Shaping an antibody Fv against a Bacteroidota DNA-binding protein

A phenylalanine sits near the C-terminus of the target, a DNA-binding protein from Bacteroidota, offering its aromatic ring at one edge of a mostly helical site. The binder is an antibody Fv. All structures and binding effects here are model predictions, and none is an experimental finding.

Target sequence: MNENITKDDLRQFRMTLLNDIIELLKDNATDKKQKIEALDWLRSRAIRRMMDISPATLQNLRVAGKIRYKKVLGSYYYKYADIQKLFQD

Starting binder: VH: QVQLQQSGAEVKKPGESLKISCKGSGYTLTYYAFGWVRQMPGKGLEWMGIIYPNLDLTRYSPSFQGQVTISADKSISTAYMQWSSLKASDTAMYYCARQPWGRGPGRKKKDGDRDHIWGQGTMVTVSS VL: DIQMTQSPSTLSASVGDRVTITCRASQSIDDDLAWYQQKPGKAPKLLIYQASNLQSGVPSRFSGSESGTEFTLTISSLQPDDFATYYCQQDYTEPYTFGQGTKLEIK

In silico complex, binder last:
């Protein structure tokens, strides 16, 4: 019985690819802001760099259920909208 | 300048309650956390837990879960640690540290934004 | 729990010496390691975060590096103010454990 590519495999691939693209667009402010706002899910490294959140804090938020997350291919991805809400004034 | 002031040394008997404090002065960041570290006499450092006052989030090391209560009053930038019934094994120096935990989108990094600021420590002695 | 093993436990050195202190994690912790300095009767002071980043206000003679699960703190030319106890701490996963400490003494 061979493993076939599923729709979920393709969604995961798209998510990882979009996050890789975001990392490559580091210094283009116009495109970066629009791309970030369009993404549903961000990789841990992207969030940590963009918002200066420590690894421990991100884990604490995840374990406490304060933000929605997925684990994909050994990496954590977080719902961007939930992260944004942490910084409401 | 920003400073952390911990409450003074305490001498207690087993079974007594205690609440110690850790207060910042100078300025208050919206996005900060208070961590607590124990140092038993002549021993190393032990992480006890952390509180994020603006997130209403508290995490404990498993070794200290249920042994102490960590709390905070955001309005006065003060964190607390509390024992309901002290034991002789609670004799130690207790440090608090305040650190920024994140920077909002679009906000620029400023000097001092990553300052880890420590209190002077509170010595707690529990003996019969 | 992740164990952090420091070596040596005690190190004797002279002013001007180059010293290294090692911290080994019992599993991978990426670069999520900090180094602290503590003098007797004083609170710890953060020196290095994320394995190699120098904290603001810390002299450039301090540096950190990593290789796999082994982390190294280096002081390139020891000053009198550097005689203290040094701790590593991982902040990769709870509980955020410290190493047992390395006491750096004047020879």
């Amino acid at each position: 019985m061979n493993e076939n590519i599923t729709k979920d495999d393709l969604r995961q691939f798209r998510m990882t690819l979009l996050n890789d693209i975001i990392e490559l667009l580091k210094d283009n402010a116009t495109d970066k802001k629009q791309k970030i706002e369009a993404l549903d899910w961000l990789r841990s490294r992207a969030i940590r760099r963009m918002m200066d959140i420590s690894p421990a804090t991100l884990q604490n938020l995840r374990v406490a259920g304060k933000i929605r997350y997925k684990k994909v291919l050994g990496s954590y991805y977080y719902k961007y909208a939930d992260i944004q809400k942490l910084f409401q004034d | 300048q920003v400073q952390l002031q911990q409450s003074g040394a305490e001498v207690k008997k087993p079974g007594e309650s205690l609440k110690i404090s850790c207060k910042g002065s100078g300025y208050t960041l919206t996005y900060y956390a208070f961590g607590w570290v124990r140092q038993m006499p002549g021993k190393g450092l032990e992480w006890m837990g952390i509180i994020y006052p603006n997130l209403d989030l508290t995490r404990y090391s498993p070794s200290f879960q249920g042994q102490v209560t960590i709390s905070a009053d955001k309005s006065i930038s003060t964190a607390y640690m509390q024992w309901s019934s002290l034991k002789a094994s609670d004799t130690a120096m207790y440090y608090c540290a305040r650190q920024p935990w994140g920077r909002g989108p679009g906000r620029k990094k400023k000097d001092g934004d990553r300052d880890h600021i420590w209190g002077q420590g509170t010595m707690v002695t529990v003996s019969s | 729990d992740i164990q952090m093993t420091q070596s040596p436990s005690t190190l004797s050195a002279s002013v001007g010496d180059r010293v290294t202190i090692t911290c080994r994690a019992s599993q991978s912790i990426d670069d999520d390691l900090a180094w602290y300095q503590q003098k007797p009767g004083k609170a710890p002071k953060l020196l290095i975060y994320q394995a190699s980043n120098l904290q603001s206000g810390v002299p450039s003679r301090f540096s950190g590096s990593e290789s796999g699960t082994e982390f190294t703190l280096t002081i390139s030319s020891l000053q009198p103010d550097d005689f203290a106890t040094y701790y590593c701490q991982q902040d990769y996963t709870e509980p955020y454990t410290f190493g047992q400490g390395t006491k750096l003494e004047i020879k």

Numbering runs sequentially along each chain rather than following an antibody scheme. Binder residues are marked heavy-chain or light-chain. At the start, heavy-chain CDR-H1 and CDR-H3 meet that phenylalanine, target Phe87, and CDR-H3 also reaches target Met51 and Asp52. CDR-H2 and the light chain meet the target helix carrying Pro55, Ala56, Thr57 and Asn60. Each round edits the best design so far, called the incumbent.

Round 1. Relative to the incumbent, is heavy-chain p.Leu57Gly/p.Arg103Gln a tighter or a looser binder? Result: Looser, as predicted, so the starting design stays. Heavy-chain Leu57 in CDR-H2 rests against target Asn60, while Arg103 in CDR-H3 forms a salt bridge with target Asp52 and a backbone hydrogen bond with Met51. The variant cannot be placed reliably. Losing either the leucine's bulk or the arginine's charge could be responsible.

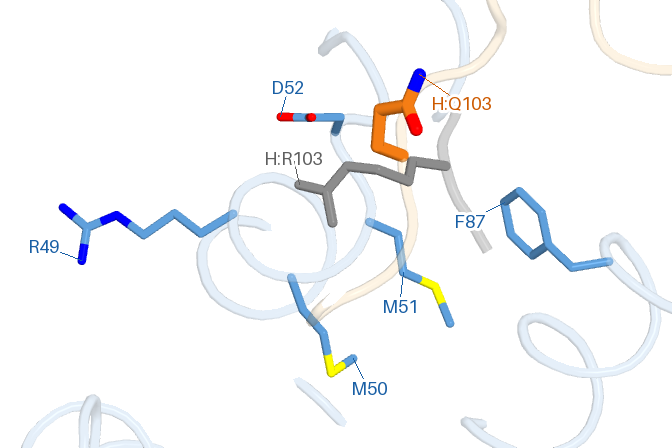
Heavy-chain p.Arg103Gln is superposed near target Met51 and Asp52, with the old side chain gray, the new one orange and target residues blue. Here and below, any dashes link polar atoms that lie close in one sampled model; a bond that most other predictions lack is treated as absent in the text.

Round 2. Would heavy-chain p.Tyr52His make the binder better? Result: Probably not; it looks worse in the model and is dropped. This CDR-H2 tyrosine lies against target Thr57 and Asn60 and hydrogen-bonds to both. Histidine yields no dependable structure of the complex, perhaps because its shorter side chain cannot span the same gap.

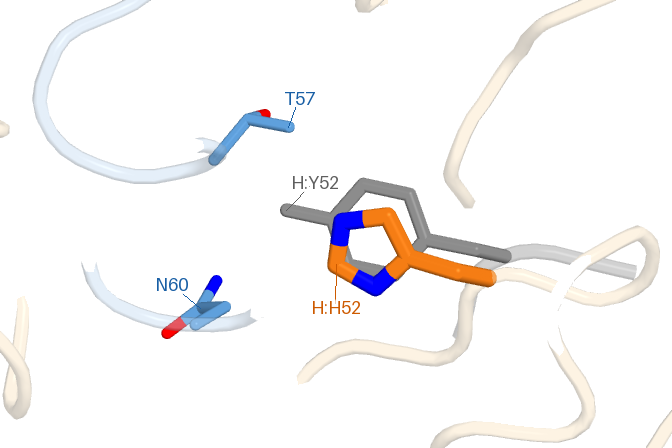
Heavy-chain p.Tyr52His is superposed beside target Thr57 and Asn60.

Round 3. Would heavy-chain p.Tyr31Leu/light-chain p.Glu94Tyr hurt the binder's grip? Result: Yes, it is expected to weaken binding, and the incumbent stands. Heavy-chain Tyr31 in CDR-H1 leans on target Phe87, whereas light-chain Glu94 in CDR-L3 only grazes target Gln59 and Asn60. The variant's placement is uncertain. Removing a ring-to-ring contact is one plausible cost, and crowding from the new tyrosine is another.

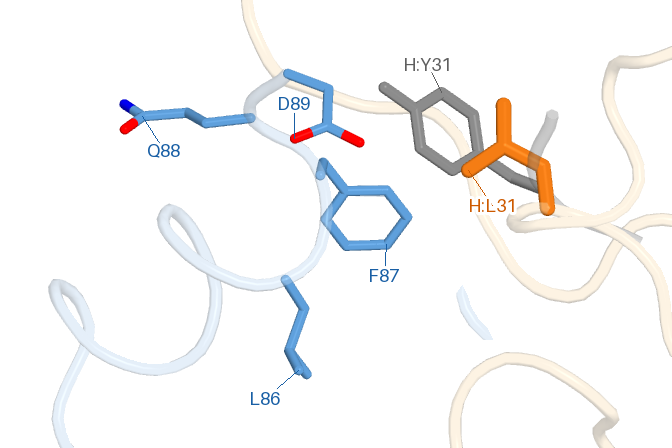
Heavy-chain p.Tyr31Leu is shown near target Leu86 and Phe87.

Round 4. Would heavy-chain p.Gly102Thr be preferred over the incumbent? Result: No, the incumbent is predicted to bind better and is kept. This CDR-H3 glycine skims target Met51, Asp52, Ile53 and Phe87. With threonine, the model settles on no clear arrangement. There may be no room for a branched side chain, or the loop may need glycine's backbone freedom.

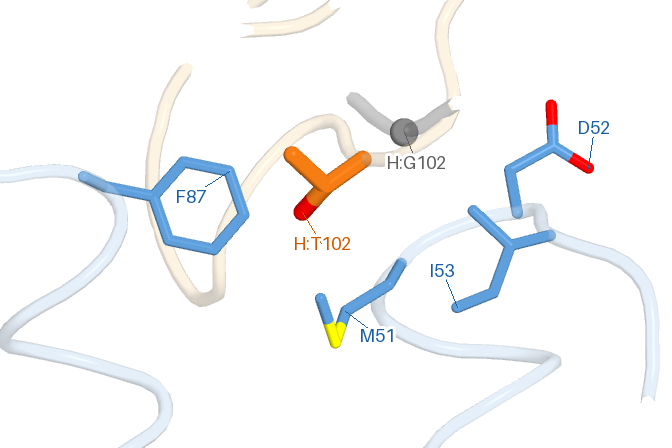
Heavy-chain p.Gly102Thr is shown among target Met51, Asp52, Ile53 and Phe87.

Round 5. With heavy-chain p.Tyr52Glu, is binding tightened or loosened? Result: Loosened, by the look of the prediction, so the edit is discarded. Glutamate could accept hydrogen bonds from target Thr57 and Asn60, yet no trustworthy complex emerges. Together with the histidine result, this suggests that polarity alone cannot replace tyrosine's broad ring and long reach.

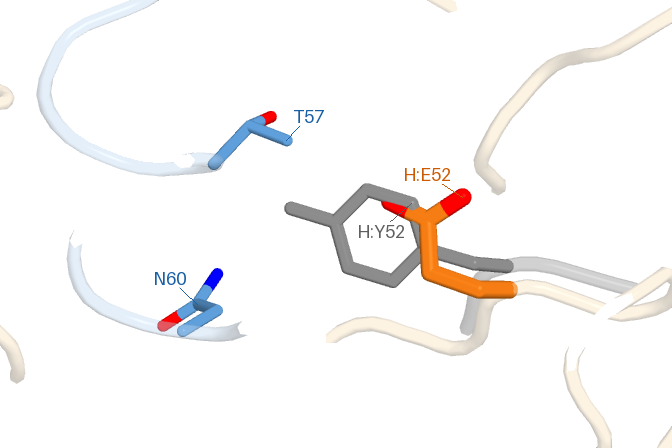
Heavy-chain p.Tyr52Glu is superposed next to target Thr57 and Asn60.

Round 6. Is heavy-chain p.Lys109Tyr a tighter or a looser binder than the incumbent? Result: Tighter, by prediction, and it becomes the incumbent. The CDR-H3 lysine hardly reaches target Asp52, but tyrosine presses against it and donates a hydrogen bond. A well-placed neutral donor apparently serves better than a loosely held opposite charge. Heavy-chain Trp101 also gains contact with target Ile53, and light-chain Glu94 bonds to Asn60. Some contacts lapse, including those of light-chain Asp32 with target Pro55 and light-chain Asp91 with target Ala56.

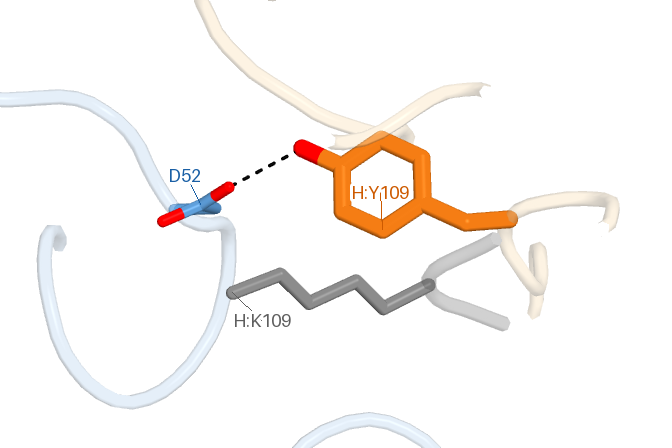
Heavy-chain p.Lys109Tyr is shown with target Asp52.

Round 7. Would heavy-chain p.Tyr31Arg improve the binder? Result: Probably not; its computed binding is weaker, and tyrosine stays. In the incumbent, heavy-chain Tyr31 both covers target Phe87 and hydrogen-bonds to its backbone. Arginine leaves the complex ill defined. A flexible, charged side chain seems a poor substitute for a ring beside this nonpolar residue.

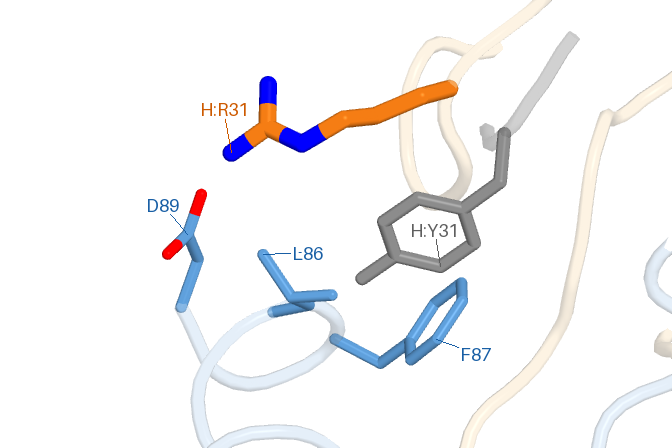
Heavy-chain p.Tyr31Arg is shown near target Leu86, Phe87 and Asp89.

Round 8. Would light-chain p.Asp32Leu/p.Tyr92His weaken the hold on the target? Result: No, it is predicted to improve it, and both edits carry forward. In CDR-L1, position 32 trades a salt bridge with target Arg48 for contact with Pro55, whose nonpolar ring suits leucine. In CDR-L3, histidine only brushes target Ala56, as tyrosine does. Heavy-chain Tyr52 stops resting on target Thr57. The leucine makes the more visible change, but the paired edits cannot be credited separately.

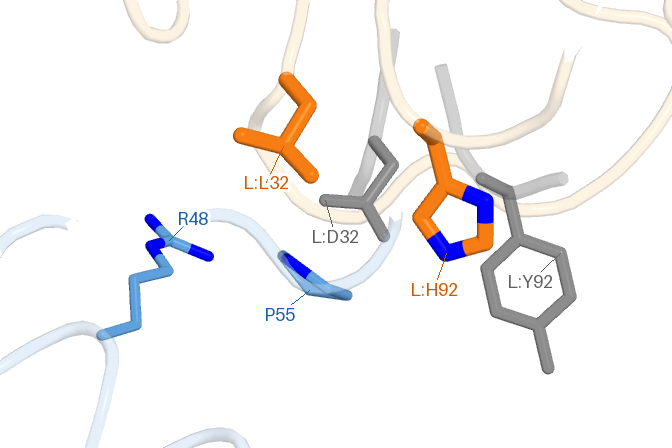
Light-chain p.Asp32Leu/p.Tyr92His is shown with target Arg48 and Pro55.

Round 9. Would heavy-chain p.Arg59Ser/p.Trp101Tyr be preferred for engaging the target? Result: No, the incumbent binds far better in the model and remains. Heavy-chain Arg59 in CDR-H2 touches and hydrogen-bonds to target Asn60, while Trp101 in CDR-H3 covers the hydrophobic patch of target Ile53, Leu86 and Phe87. The variant has no credible docked position. Both replacements are smaller, so either could leave a gap.

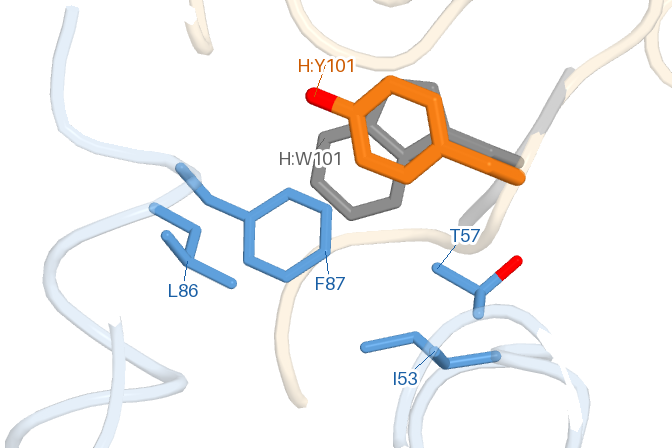
Heavy-chain p.Trp101Tyr is superposed among target Ile53, Thr57, Leu86 and Phe87.

Round 10. Does heavy-chain p.Gly104Pro/light-chain p.Leu32Ile tighten or loosen binding? Result: It tightens it, according to the model, and the pair is adopted. The CDR-H3 glycine has little contact with the target, whereas proline sits against Phe87 and may also stiffen the loop. Light-chain Ile32 keeps leucine's contact with target Pro55, and heavy-chain Tyr52 gains a hydrogen bond to target Asn60. Proline offers the readier explanation, though neither edit is tested alone.

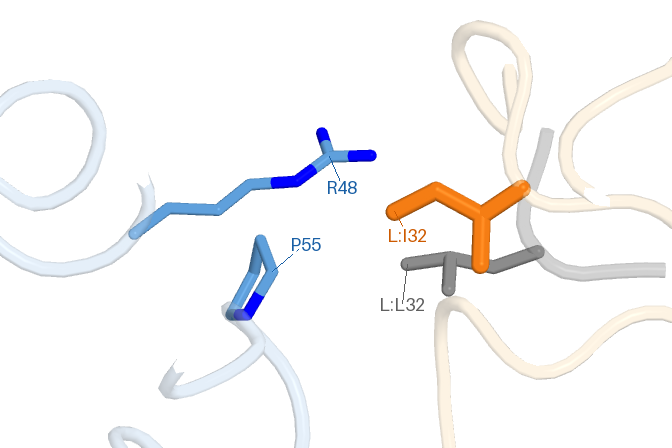
Light-chain p.Leu32Ile is shown beside target Arg48 and Pro55.

Round 11. Against the incumbent, is heavy-chain p.Tyr31Phe tighter or looser? Result: Neither; predicted affinity is about the same, and tyrosine is retained. Phenylalanine still meets target Phe87 but cannot hydrogen-bond to its backbone, and heavy-chain Tyr52 loses its bond to target Asn60. Alongside the leucine and arginine variants, this suggests that the ring at position 31 matters more than the hydroxyl.

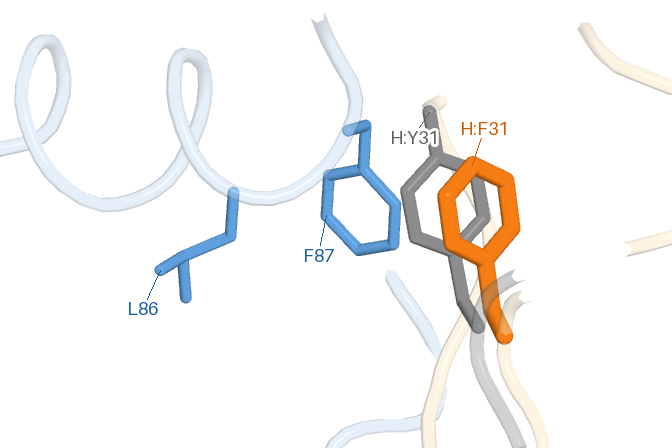
Heavy-chain p.Tyr31Phe is superposed near target Leu86 and Phe87.

Round 12. Would heavy-chain p.Arg103Phe make a better binder? Result: Probably not; it looks far worse in the prediction and is set aside. Heavy-chain Arg103 now lies along target Met51, bonding to its backbone and to that of Met50. Phenylalanine keeps only the backbone-to-backbone bond with Met51. Heavy-chain Tyr31, Trp101 and Tyr109 also lose interactions with target Phe87, Ile53 and Asp52, respectively. The rigid ring may fit badly enough to displace its neighbours.

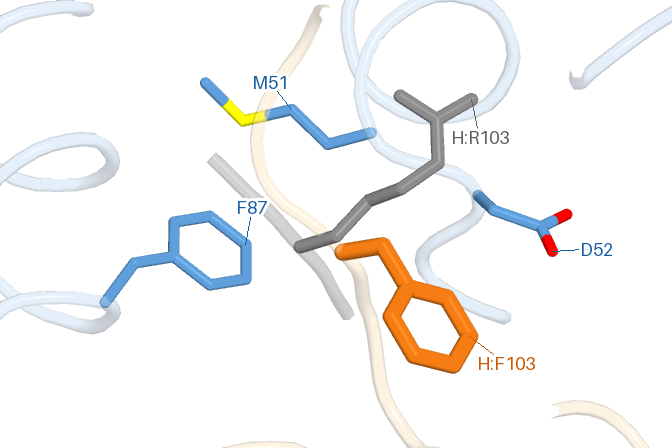
Heavy-chain p.Arg103Phe is superposed by target Met51, Asp52 and Phe87.

Round 13. Would heavy-chain p.Arg103Val/p.Pro105Tyr hurt the grip? Result: No, modelled binding holds roughly steady, and the incumbent stays. Valine keeps the packing and backbone bond with target Met51 but gives up the bond to Met50. At CDR-H3 position 105, proline touches only Met51, while tyrosine extends to target Lys33, Ile36 and Met50 as well. Heavy-chain Tyr52 loses its bond to target Asn60. Valine may be tolerated, or the tyrosine may be offsetting a loss.

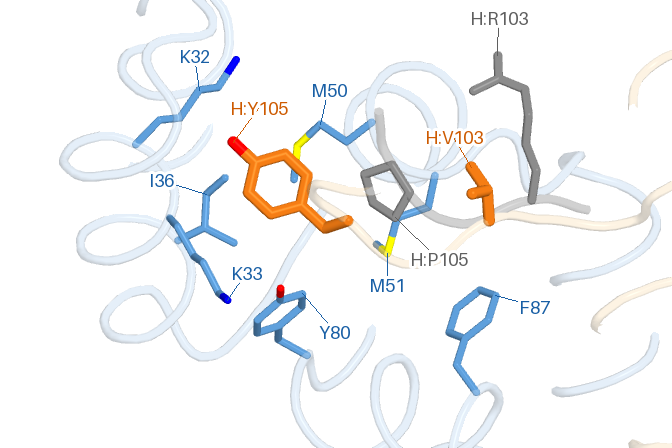
Heavy-chain p.Arg103Val/p.Pro105Tyr is shown with target Lys33, Ile36, Met50 and Met51.

Round 14. Would light-chain p.Glu94Asp be preferred over the incumbent? Result: Yes, it is predicted to bind better and takes over. Both acids hydrogen-bond to target Asn60, but aspartate also nestles against it. The shorter side chain may let the surfaces close up. Consistent with this, heavy-chain Leu57 gains contact with target Leu61 and Lys66, and light-chain His92 with target Pro55.

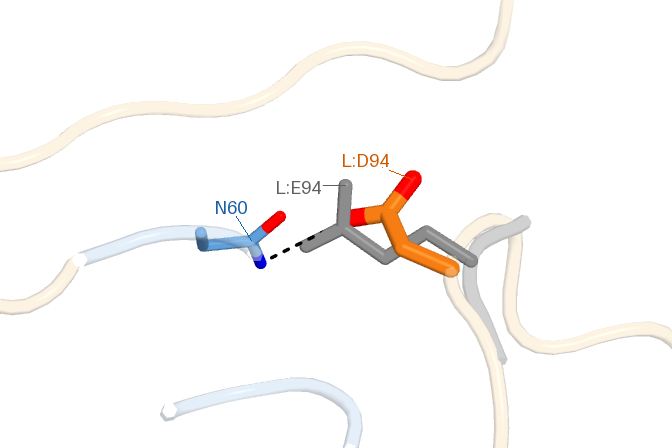
Light-chain p.Glu94Asp is superposed beside target Asn60.

Round 15. With heavy-chain p.Pro104Tyr, is binding tightened or loosened? Result: Loosened, going by the model, so proline stays. Tyrosine keeps the contact with target Phe87 and adds packing and a hydrogen bond with Gln84. However, heavy-chain Arg103 loses its side-chain interactions with target Met50 and Met51, and heavy-chain Leu57 leaves target Lys66. The larger residue may reach its new partner at the expense of the loop's fit.

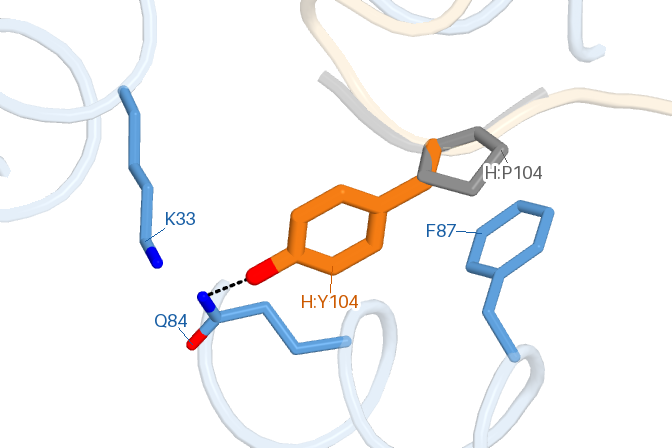
Heavy-chain p.Pro104Tyr is shown near target Lys33, Gln84 and Phe87.

Round 16. Is heavy-chain p.Tyr31Ile/p.Trp101Tyr a tighter or a looser binder? Result: Much looser, as computed, and neither edit is kept. Both original rings bear on target Phe87, with heavy-chain Trp101 also covering Ile53 and Leu86. The variant cannot be positioned with any assurance, plausibly because it strips surface from this patch. Both pairs containing p.Trp101Tyr fare very poorly, which casts suspicion on that edit without isolating it.

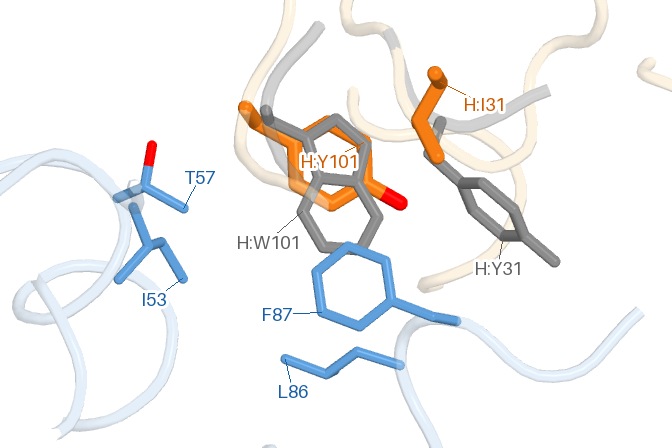
Heavy-chain p.Tyr31Ile/p.Trp101Tyr is shown with target Ile53, Thr57, Leu86 and Phe87.

Round 17. Would heavy-chain p.Leu55Asp/light-chain p.Ile32Asp make the binder better? Result: Probably not; predicted binding is far worse, and the incumbent holds. Heavy-chain Leu55 in CDR-H2 touches target Leu86 and bonds through its backbone to Lys66. Light-chain Ile32 lies against target Arg48 and Pro55. No convincing complex forms with the aspartates, which may be costly to bury against nonpolar surface. Light-chain Asp32 is accommodated in the starting design, hinting that position 55 bears much of the cost.

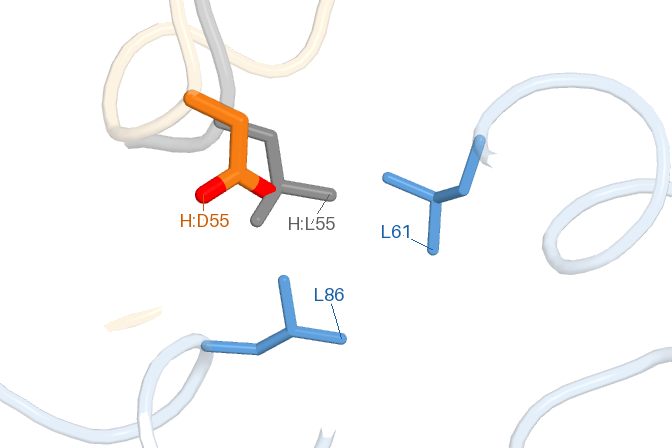
Heavy-chain p.Leu55Asp is superposed near target Leu61 and Leu86.

Round 18. Would heavy-chain p.Tyr109Phe/light-chain p.Asp94Pro hurt the binder's grip? Result: Yes, weaker binding is expected, and the pair is dropped. Phenylalanine still touches target Asp52 but has no hydroxyl to bond with it. Proline loses the hydrogen bond to target Asn60 and scarcely meets it. Heavy-chain Leu57 and light-chain His92 also shed contacts. Heavy-chain Arg103 regains its salt bridge with target Asp52, evidently too little compensation, though the two edits' shares remain unknown.

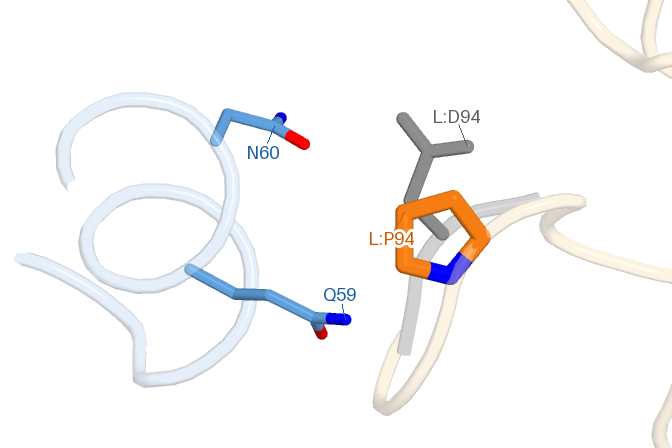
Light-chain p.Asp94Pro is shown beside target Gln59 and Asn60.

The best design overall is the incumbent from round 14. It carries heavy-chain p.Gly104Pro/p.Lys109Tyr and light-chain p.Asp32Ile/p.Tyr92His/p.Glu94Asp. It is predicted to bind far better than the start, with moderate confidence in the modelled interface.

Final binder: VH: QVQLQQSGAEVKKPGESLKISCKGSGYTLTYYAFGWVRQMPGKGLEWMGIIYPNLDLTRYSPSFQGQVTISADKSISTAYMQWSSLKASDTAMYYCARQPWGRPPGRKYKDGDRDHIWGQGTMVTVSS VL: DIQMTQSPSTLSASVGDRVTITCRASQSIDDILAWYQQKPGKAPKLLIYQASNLQSGVPSRFSGSESGTEFTLTISSLQPDDFATYYCQQDHTDPYTFGQGTKLEIK

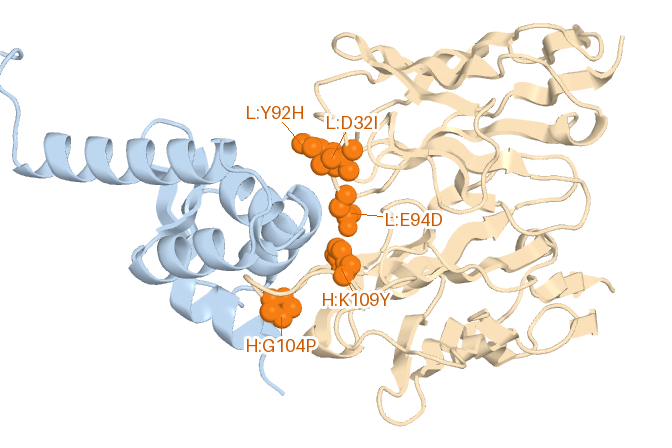
The whole final complex shows the target in pale blue, the binder in pale orange and side chains that differ from the start as orange spheres.

What does this target want? The predictions favor broad nonpolar cover for target Ile53, Leu86 and Phe87, supplied by heavy-chain Trp101, an aromatic ring at heavy-chain 31, Leu55 and a compact Pro104. Along target Met50 and Met51, they favor heavy-chain Gly102 and a residue at 103 that both packs and keeps its backbone bond, as arginine does. Target Asp52 is well served by heavy-chain Tyr109, with heavy-chain Arg114 providing a salt bridge.

On the target helix, the favored arrangement sets heavy-chain Tyr52 against Thr57 and surrounds Asn60 with the short light-chain Asp94 and heavy-chain Leu57 and Arg59. An aliphatic side chain at light-chain 32 covers target Pro55 alongside His92, while light-chain Asp30 and Asp31 pair with target Arg48. Several of these preferences rest on paired edits or on contacts alone.

The predictions argue against shrinking the rings or adding charge around the hydrophobic patch, replacing heavy-chain Tyr52 with a smaller polar residue, and removing the hydrogen-bonding groups facing target Asp52 and Asn60. They also disfavor threonine at heavy-chain 102 and bulky aromatics at 103 or 104, where a new contact can come at the cost of the existing fit.